# Nanobody variants against Protein yippee-like

The nanobody covers a surface of Protein yippee-like formed by a short helix, carrying leucines and a glutamate, and a neighbouring, largely polar loop. CDR2 lies against the helix, and CDR3 reaches across both. The structures described here are computed, as is every effect on binding, and none has been measured.

Target sequence: MYKLKQDKYRKVRGGCSRFLVIHCSSCSTILMIYQKDGPGILKRAYFDRIFSPSLLVESLKKGALSQIDKLRCSQCNTLIGSPYLYEKENRPAFLLIPGSFSKKICKSTNLPTLN

Starting nanobody: QVQLQESGGGLVQAGGSLRLSCAASGRTSSIKAMGWYRQAPGKEREFVATIISDRYTGYADSVKGRFTISRDNAKNTVYLQMNSLKPEDTAVYYCAATTRLVYFVTGVGESAMDYWGQGTQVTVSS

Predicted structure:
Amino acid sequence: MYKLKQDKYRKVRGGCSRFLVIHCSSCSTILMIYQKDGPGILKRAYFDRIFSPSLLVESLKKGALSQIDKLRCSQCNTLIGSPYLYEKENRPAFLLIPGSFSKKICKSTNLPTLN
Amino acid sequence: QVQLQESGGGLVQAGGSLRLSCAASGRTSSIKAMGWYRQAPGKEREFVATIISDRYTGYADSVKGRFTISRDNAKNTVYLQMNSLKPEDTAVYYCAATTRLVYFVTGVGESAMDYWGQGTQVTVSS
Repeated sequence: MYKLKQDKYRKVRGGCSRFLVIHCSSCSTILMIYQKDGPGILKRAYFDRIFSPSLLVESLKKGALSQIDKLRCSQCNTLIGSPYLYEKENRPAFLLIPGSFSKKICKSTNLPTLN
Repeated sequence: QVQLQESGGGLVQAGGSLRLSCAASGRTSSIKAMGWYRQAPGKEREFVATIISDRYTGYADSVKGRFTISRDNAKNTVYLQMNSLKPEDTAVYYCAATTRLVYFVTGVGESAMDYWGQGTQVTVSS
């Protein structure tokens, strides 16, 4: 069971967080489980907020940002986002392409298992 | 640039086994994932198996438990061990590779692959 991270990034966004299940808009494949902090639209997927799948999480922890490639749906190859450094918080993230993904709020007890 | 060459195809009786090999050459250090796809006569090419590094493998449901993808210690050759072969496994088998990161082992579509071999025929007789 995943638990929301409790840190300075959650606090500076008002202390409200929820899990999202993110899907590819083109083929509906589930891409990741992500923690969204605070209100607002989902512009960035911060690497430290991606919970699943484990291959994605492991790859982002071990790679230098310059070695991290674009995020593409492995099923249909749709481009979802590009890696970059969010300089305000010195946080690596994917800058997400509007329209390439959809999201659904989900409680931790209802999250799908991803490999 | 990456070049892929399949080998090991042939004619085999149902219930038999065959081992396909895929040798990669060129800038092989840039390869992030390799996989096997197949195309039966009159059908679309379909996913068979994927390997990412030496640790993550994925299979199509139709081949799970019968086929095993593996990589040798040199990491430039990928194998597909095919056991308990059935006539419906008859197809041209293609090796494919990508230099882009693949974050998901299941459902790696052919659109994710940048480089392709020329294919090797596998024929399973009844």

Numbering runs sequentially along each chain and follows no antibody scheme. Each candidate is made from, and compared with, the best design so far, called the parent.

Candidate 1. Phe104Val shrinks a CDR3 residue that rests against target Leu31. Predicted binding worsens, and the nanobody has no reliable placement on the target. In this parent, valine may be too short to replace the ring's hydrophobic contact.

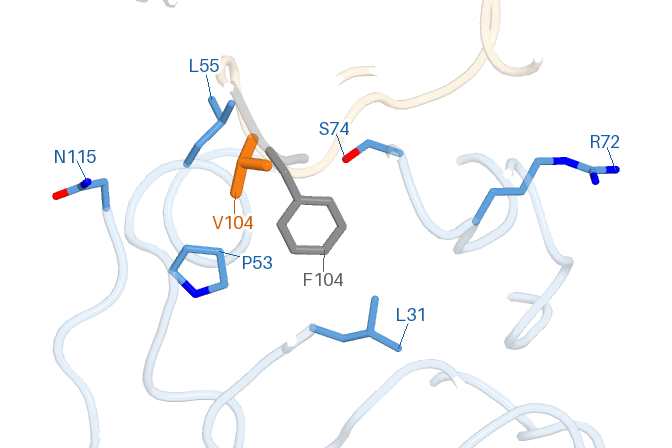
Phe104Val overlaid on the parent's pose near target Leu31 and Pro53, with the old side chain gray, the new one orange and target residues blue. Throughout, dashed lines are the polar contacts of just the one model drawn; the text follows the consensus of the predictions, so the two can differ.

Candidate 2. Tyr103Phe removes the hydroxyl from a CDR3 ring lying against target Leu56 and Leu71. With this change, modelled binding appears diminished, and the pose is uncertain. Phenylalanine could offer similar packing, so those contacts do not explain the loss.

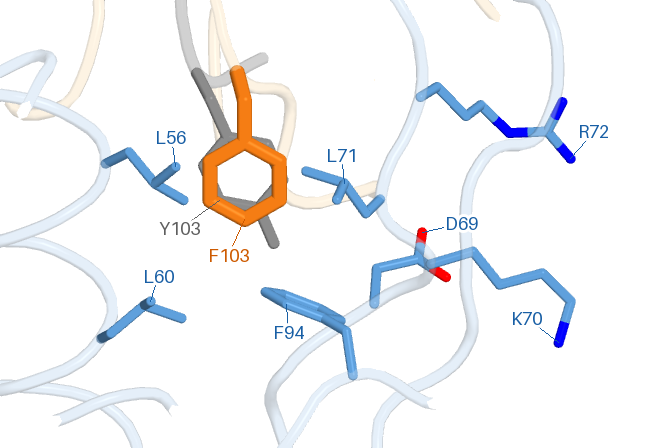
Tyr103Phe with target Leu56, Asp69 and Leu71.

Candidate 3. Ser111Ile replaces a CDR3 serine that touches target Cys76 and makes a backbone hydrogen bond to target Asn77. The change is predicted to be detrimental, and no clear binding mode emerges. A side chain that branches so near the backbone may fit poorly against this loop.

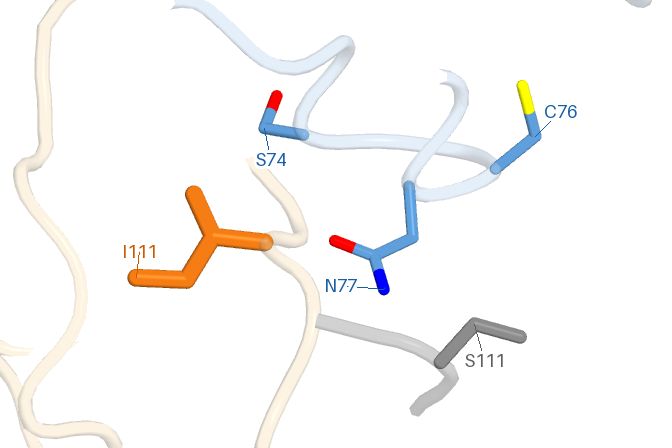
Ser111Ile overlaid on the parent's pose beside target Cys76 and Asn77.

Candidate 4. Val108Asp puts a negative charge at a CDR3 position that only grazes target Ser74 and Gln75. Computed binding worsens, with no dependable pose. Valine's faint contacts explain little, though it may help to shape CDR3.

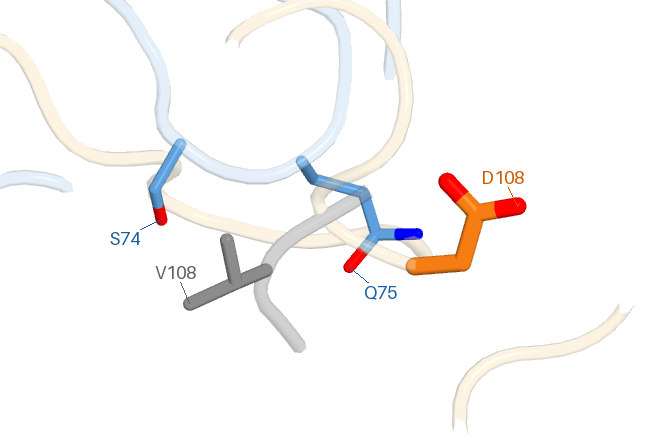
Val108Asp overlaid on the parent's pose beside target Ser74 and Gln75.

Candidate 5. Arg100Tyr replaces a CDR3 arginine that hydrogen-bonds to target Asn77 while sitting near another positive charge, target Arg72. With tyrosine present, predicted binding appears diminished, and the complex is poorly defined. Losing arginine's reach and hydrogen bond may cost more than easing the repulsion returns.

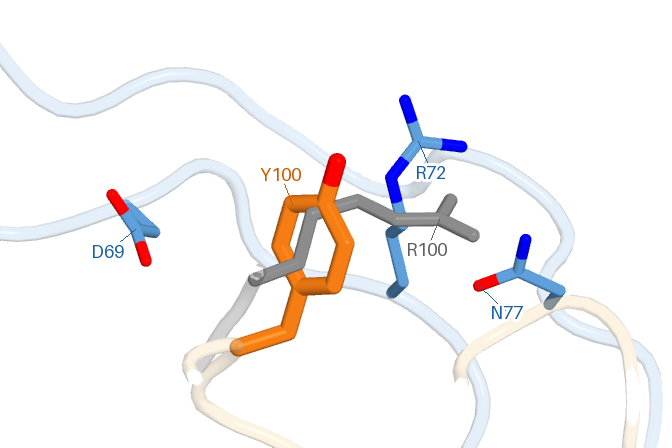
Arg100Tyr with target Asp69, Arg72 and Asn77.

Candidate 6. Arg100Glu reverses the charge of the same residue beside target Arg72 and Asn77. This is predicted to harm binding, and no trustworthy pose shows a new salt bridge. Glutamate cannot donate hydrogen bonds as arginine does, and nearby target Asp69 could repel it.

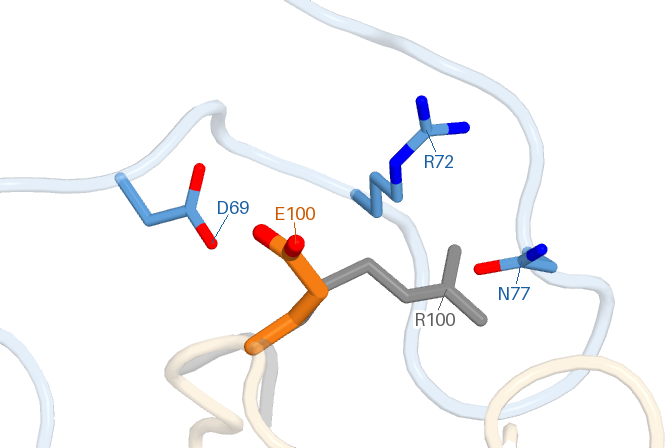
Arg100Glu overlaid on the parent's pose near target Asp69, Arg72 and Asn77.

Candidate 7. Arg55Asn substitutes a short, neutral side chain for the CDR2 arginine that forms a salt bridge with target Glu58. Predicted binding worsens, and the placement becomes unreliable. A positive charge facing the helix may be useful in this parent.

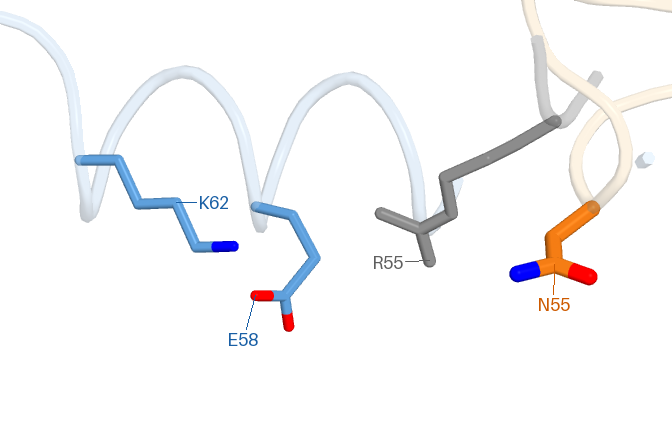
Arg55Asn with target Glu58 and Lys62.

Candidate 8. Val108Ile adds one carbon to the valine that brushes target Ser74 and Gln75. In its presence, modelled binding appears diminished, without a settled pose. The contacts leave this unexplained, although the loop may have little room to spare.

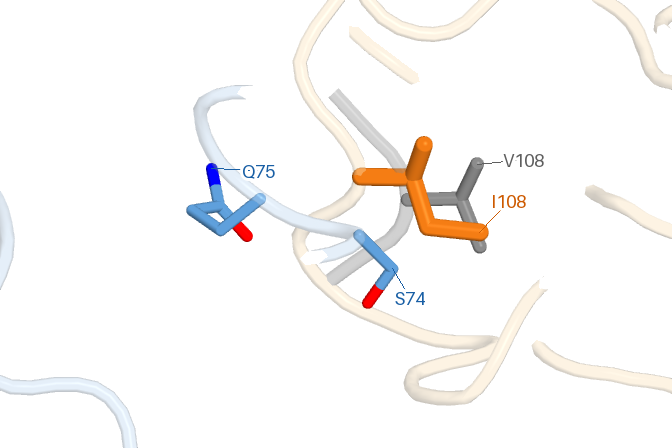
Val108Ile overlaid on the parent's pose beside target Ser74 and Gln75.

Candidate 9. Tyr56Met replaces a CDR2 tyrosine that leans on target Leu55 and hydrogen-bonds to target Glu58. The change is predicted to be detrimental, and the new contacts are uncertain. Methionine is hydrophobic, but its flexible chain is probably a poor substitute for a flat ring with a polar tip.

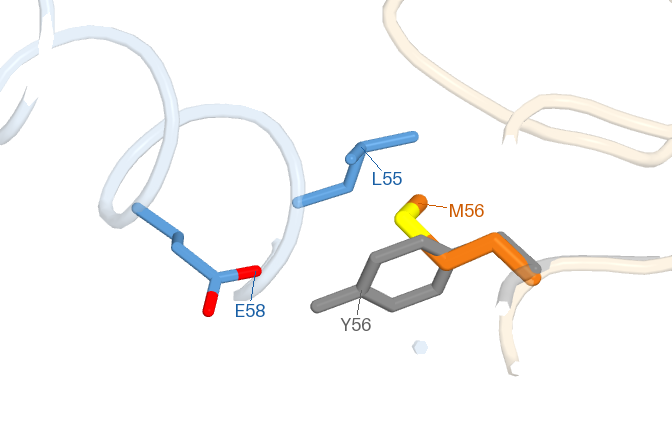
Tyr56Met overlaid on the parent's pose near target Leu55 and Glu58.

Candidate 10. Tyr56Glu puts an acid where that ring meets target Leu55 and Glu58. Computed binding worsens, with no convincing arrangement of the two proteins. Glutamate likely covers the leucine poorly and may repel the target's own glutamate.

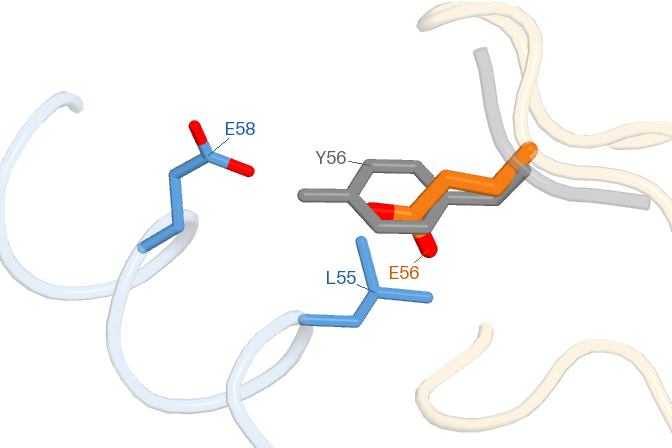
Tyr56Glu overlaid on the parent's pose near target Leu55 and Glu58.

Candidate 11. Ser111Lys gives a long, positive side chain to the position touching target Cys76 and Asn77. With lysine present, predicted binding appears enhanced, and this candidate becomes the parent. The packing and the backbone hydrogen bond both persist, so no new contact accounts for the gain. Lysine's unbranched stem may lie comfortably along the loop while its charge stays in water.

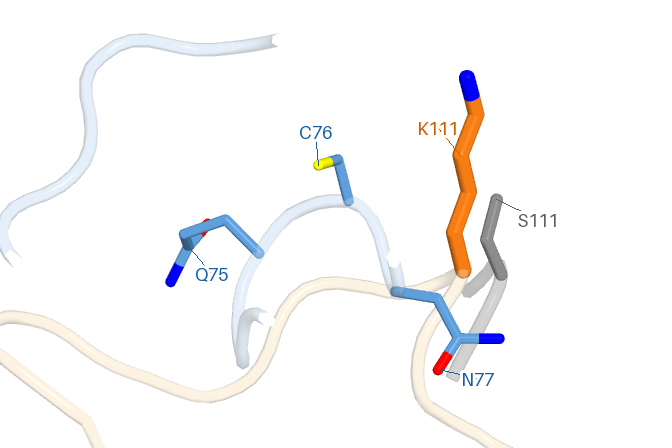
Ser111Lys with target Gln75, Cys76 and Asn77.

Candidate 12. Thr106His introduces a ring at a CDR3 position in faint contact with target Gln75. Applied to the Lys111 parent, it is predicted to be strongly detrimental, leaving no reliable pose. So light a contact cannot explain so large a loss, but histidine may crowd the interface or distort CDR3.

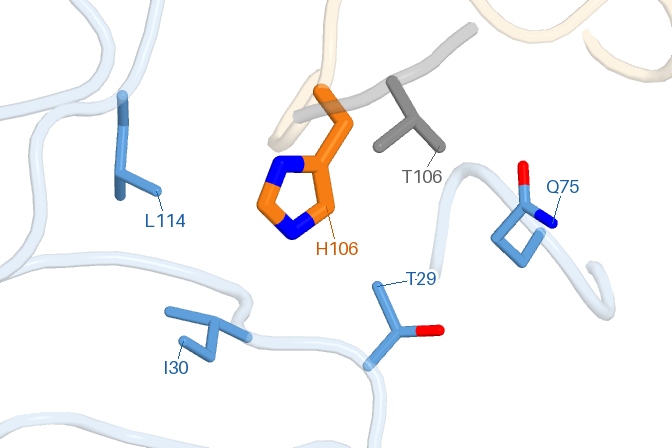
Thr106His with target Ile30, Gln75 and Leu114.

Candidate 13. Tyr56Val puts a small, branched residue in place of the ring contacting target Leu55 and Glu58. Predicted binding worsens sharply, and the nanobody's position is uncertain. Together with methionine and glutamate, this suggests that neither hydrophobicity nor polarity alone replaces tyrosine.

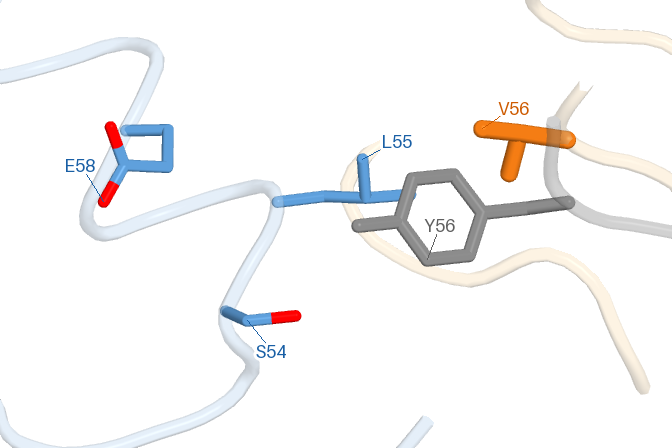
Tyr56Val with target Ser54, Leu55 and Glu58.

Candidate 14. Arg55Lys keeps the positive charge on the residue paired with target Glu58. Modelled binding appears essentially unaffected, and the parent keeps its arginine. Lysine makes no consistent contact with the target, so the salt bridge seems dispensable here. General charge attraction could explain why lysine is tolerated and asparagine is not, though their parents differ.

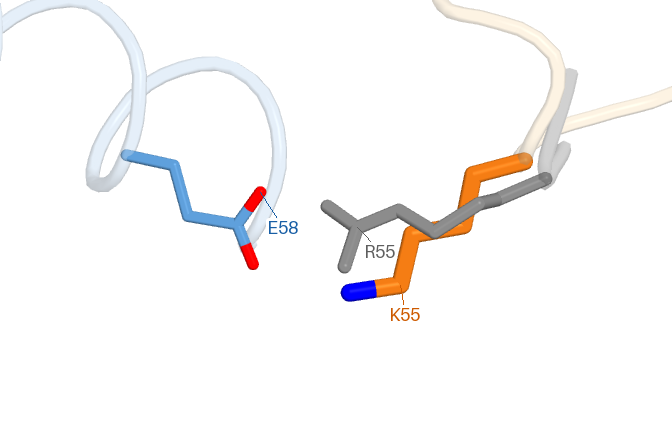
Arg55Lys with target Glu58.

Candidate 15. Val108Tyr places a large aromatic group where valine skims target Ser74 and Gln75. It is predicted to be highly detrimental, and no dependable complex results. Aspartate, isoleucine and tyrosine all fare worse than valine, suggesting that the loop's shape suits a compact, nonpolar residue.

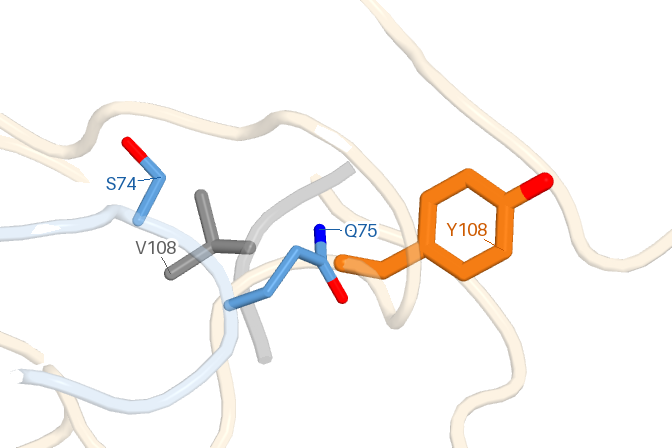
Val108Tyr overlaid on the parent's pose beside target Ser74 and Gln75.

Candidate 16. Lys111Ala trims the residue that lies against target Cys76 and makes a backbone hydrogen bond to target Asn77. Computed binding worsens and the pose loses definition, so lysine stays. Alanine has the same backbone, which points to lysine's length or charge as the useful feature.

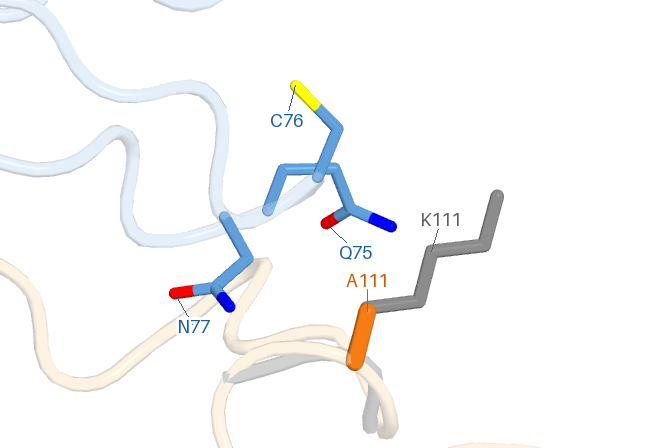
Lys111Ala with target Gln75, Cys76 and Asn77.

Candidate 17. Leu101Met alters a CDR3 residue that only just reaches target Leu56, Ser59 and Asp69. With methionine present, predicted binding appears enhanced, and the change joins Lys111 in the parent. Met101 packs against target Asp69, while binder Phe104 gains packing with target Leu31, Pro53 and Ser74 relative to the previous parent. Binder Arg55 loses its salt bridge to target Glu58. The flexible, unbranched methionine may let CDR3 settle more closely, outweighing that loss.

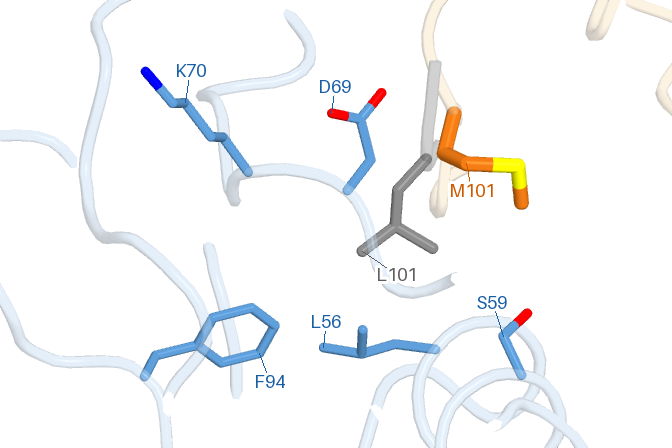
Leu101Met with target Leu56, Ser59 and Asp69.

Candidate 18. Phe104Val now shrinks a ring that contacts target Leu31, Pro53, Ser74 and Leu114. Applied to this parent, it is predicted to be beneficial, and it is kept. Val104 sits against target Pro53 and the terminal Asn115, while binder Tyr103 gains contact with target Leu55 and leaves target Leu71. The same change is unfavourable in the starting nanobody, so its effect depends on Met101, Lys111 or both. With CDR3 seated differently, a smaller residue may make room for the end of the target chain.

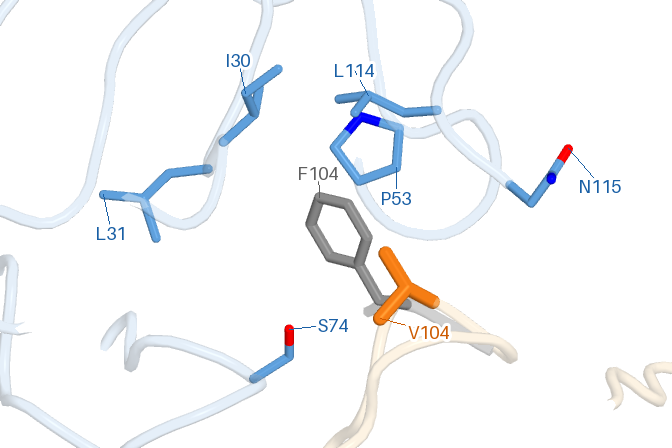
Phe104Val with target Leu31, Pro53, Leu114 and Asn115.

Candidate 18, carrying Leu101Met, Phe104Val and Ser111Lys, is the best design of the series. Its predicted binding is far better than that of the starting nanobody, and its interface is modelled with confidence.

Final nanobody: QVQLQESGGGLVQAGGSLRLSCAASGRTSSIKAMGWYRQAPGKEREFVATIISDRYTGYADSVKGRFTISRDNAKNTVYLQMNSLKPEDTAVYYCAATTRMVYVVTGVGEKAMDYWGQGTQVTVSS

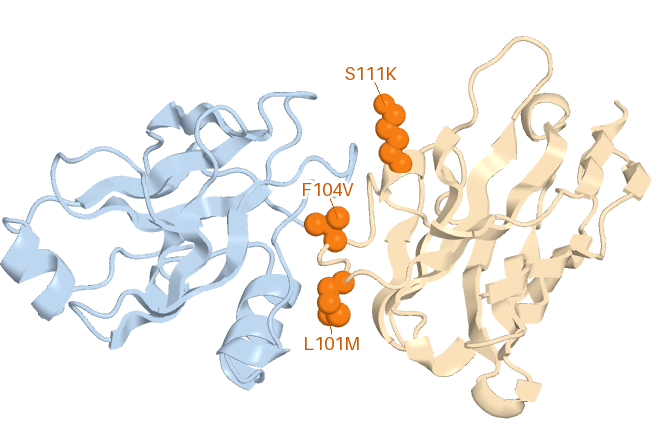
The final complex, with the target pale blue, the binder pale orange and the side chains of Met101, Val104 and Lys111 as orange spheres.

Against the target helix, the predictions favour tyrosine at two binder positions: Tyr56 covers target Leu55, and Tyr103 covers target Leu55, Leu56 and Ser59. They also favour a flexible methionine at binder position 101 and, with Met101 and Lys111 in place, a compact valine at 104 against target Pro53 and Asn115. Main-chain hydrogen bonds join binder Val105 to target Asn115 and binder Gly109 to target Ser74, while the long, unbranched Lys111 lies against target Cys76.

Arginine is preferred to tyrosine or glutamate at binder position 100 despite the nearby target Arg72, and either arginine or lysine serves at binder position 55. The changes to avoid, according to the predictions, are removing the ring of Tyr56 or the hydroxyl of Tyr103, placing isoleucine or alanine at 111, and adding bulk at Thr106 or bulk or negative charge at Val108, however lightly those two residues touch the target.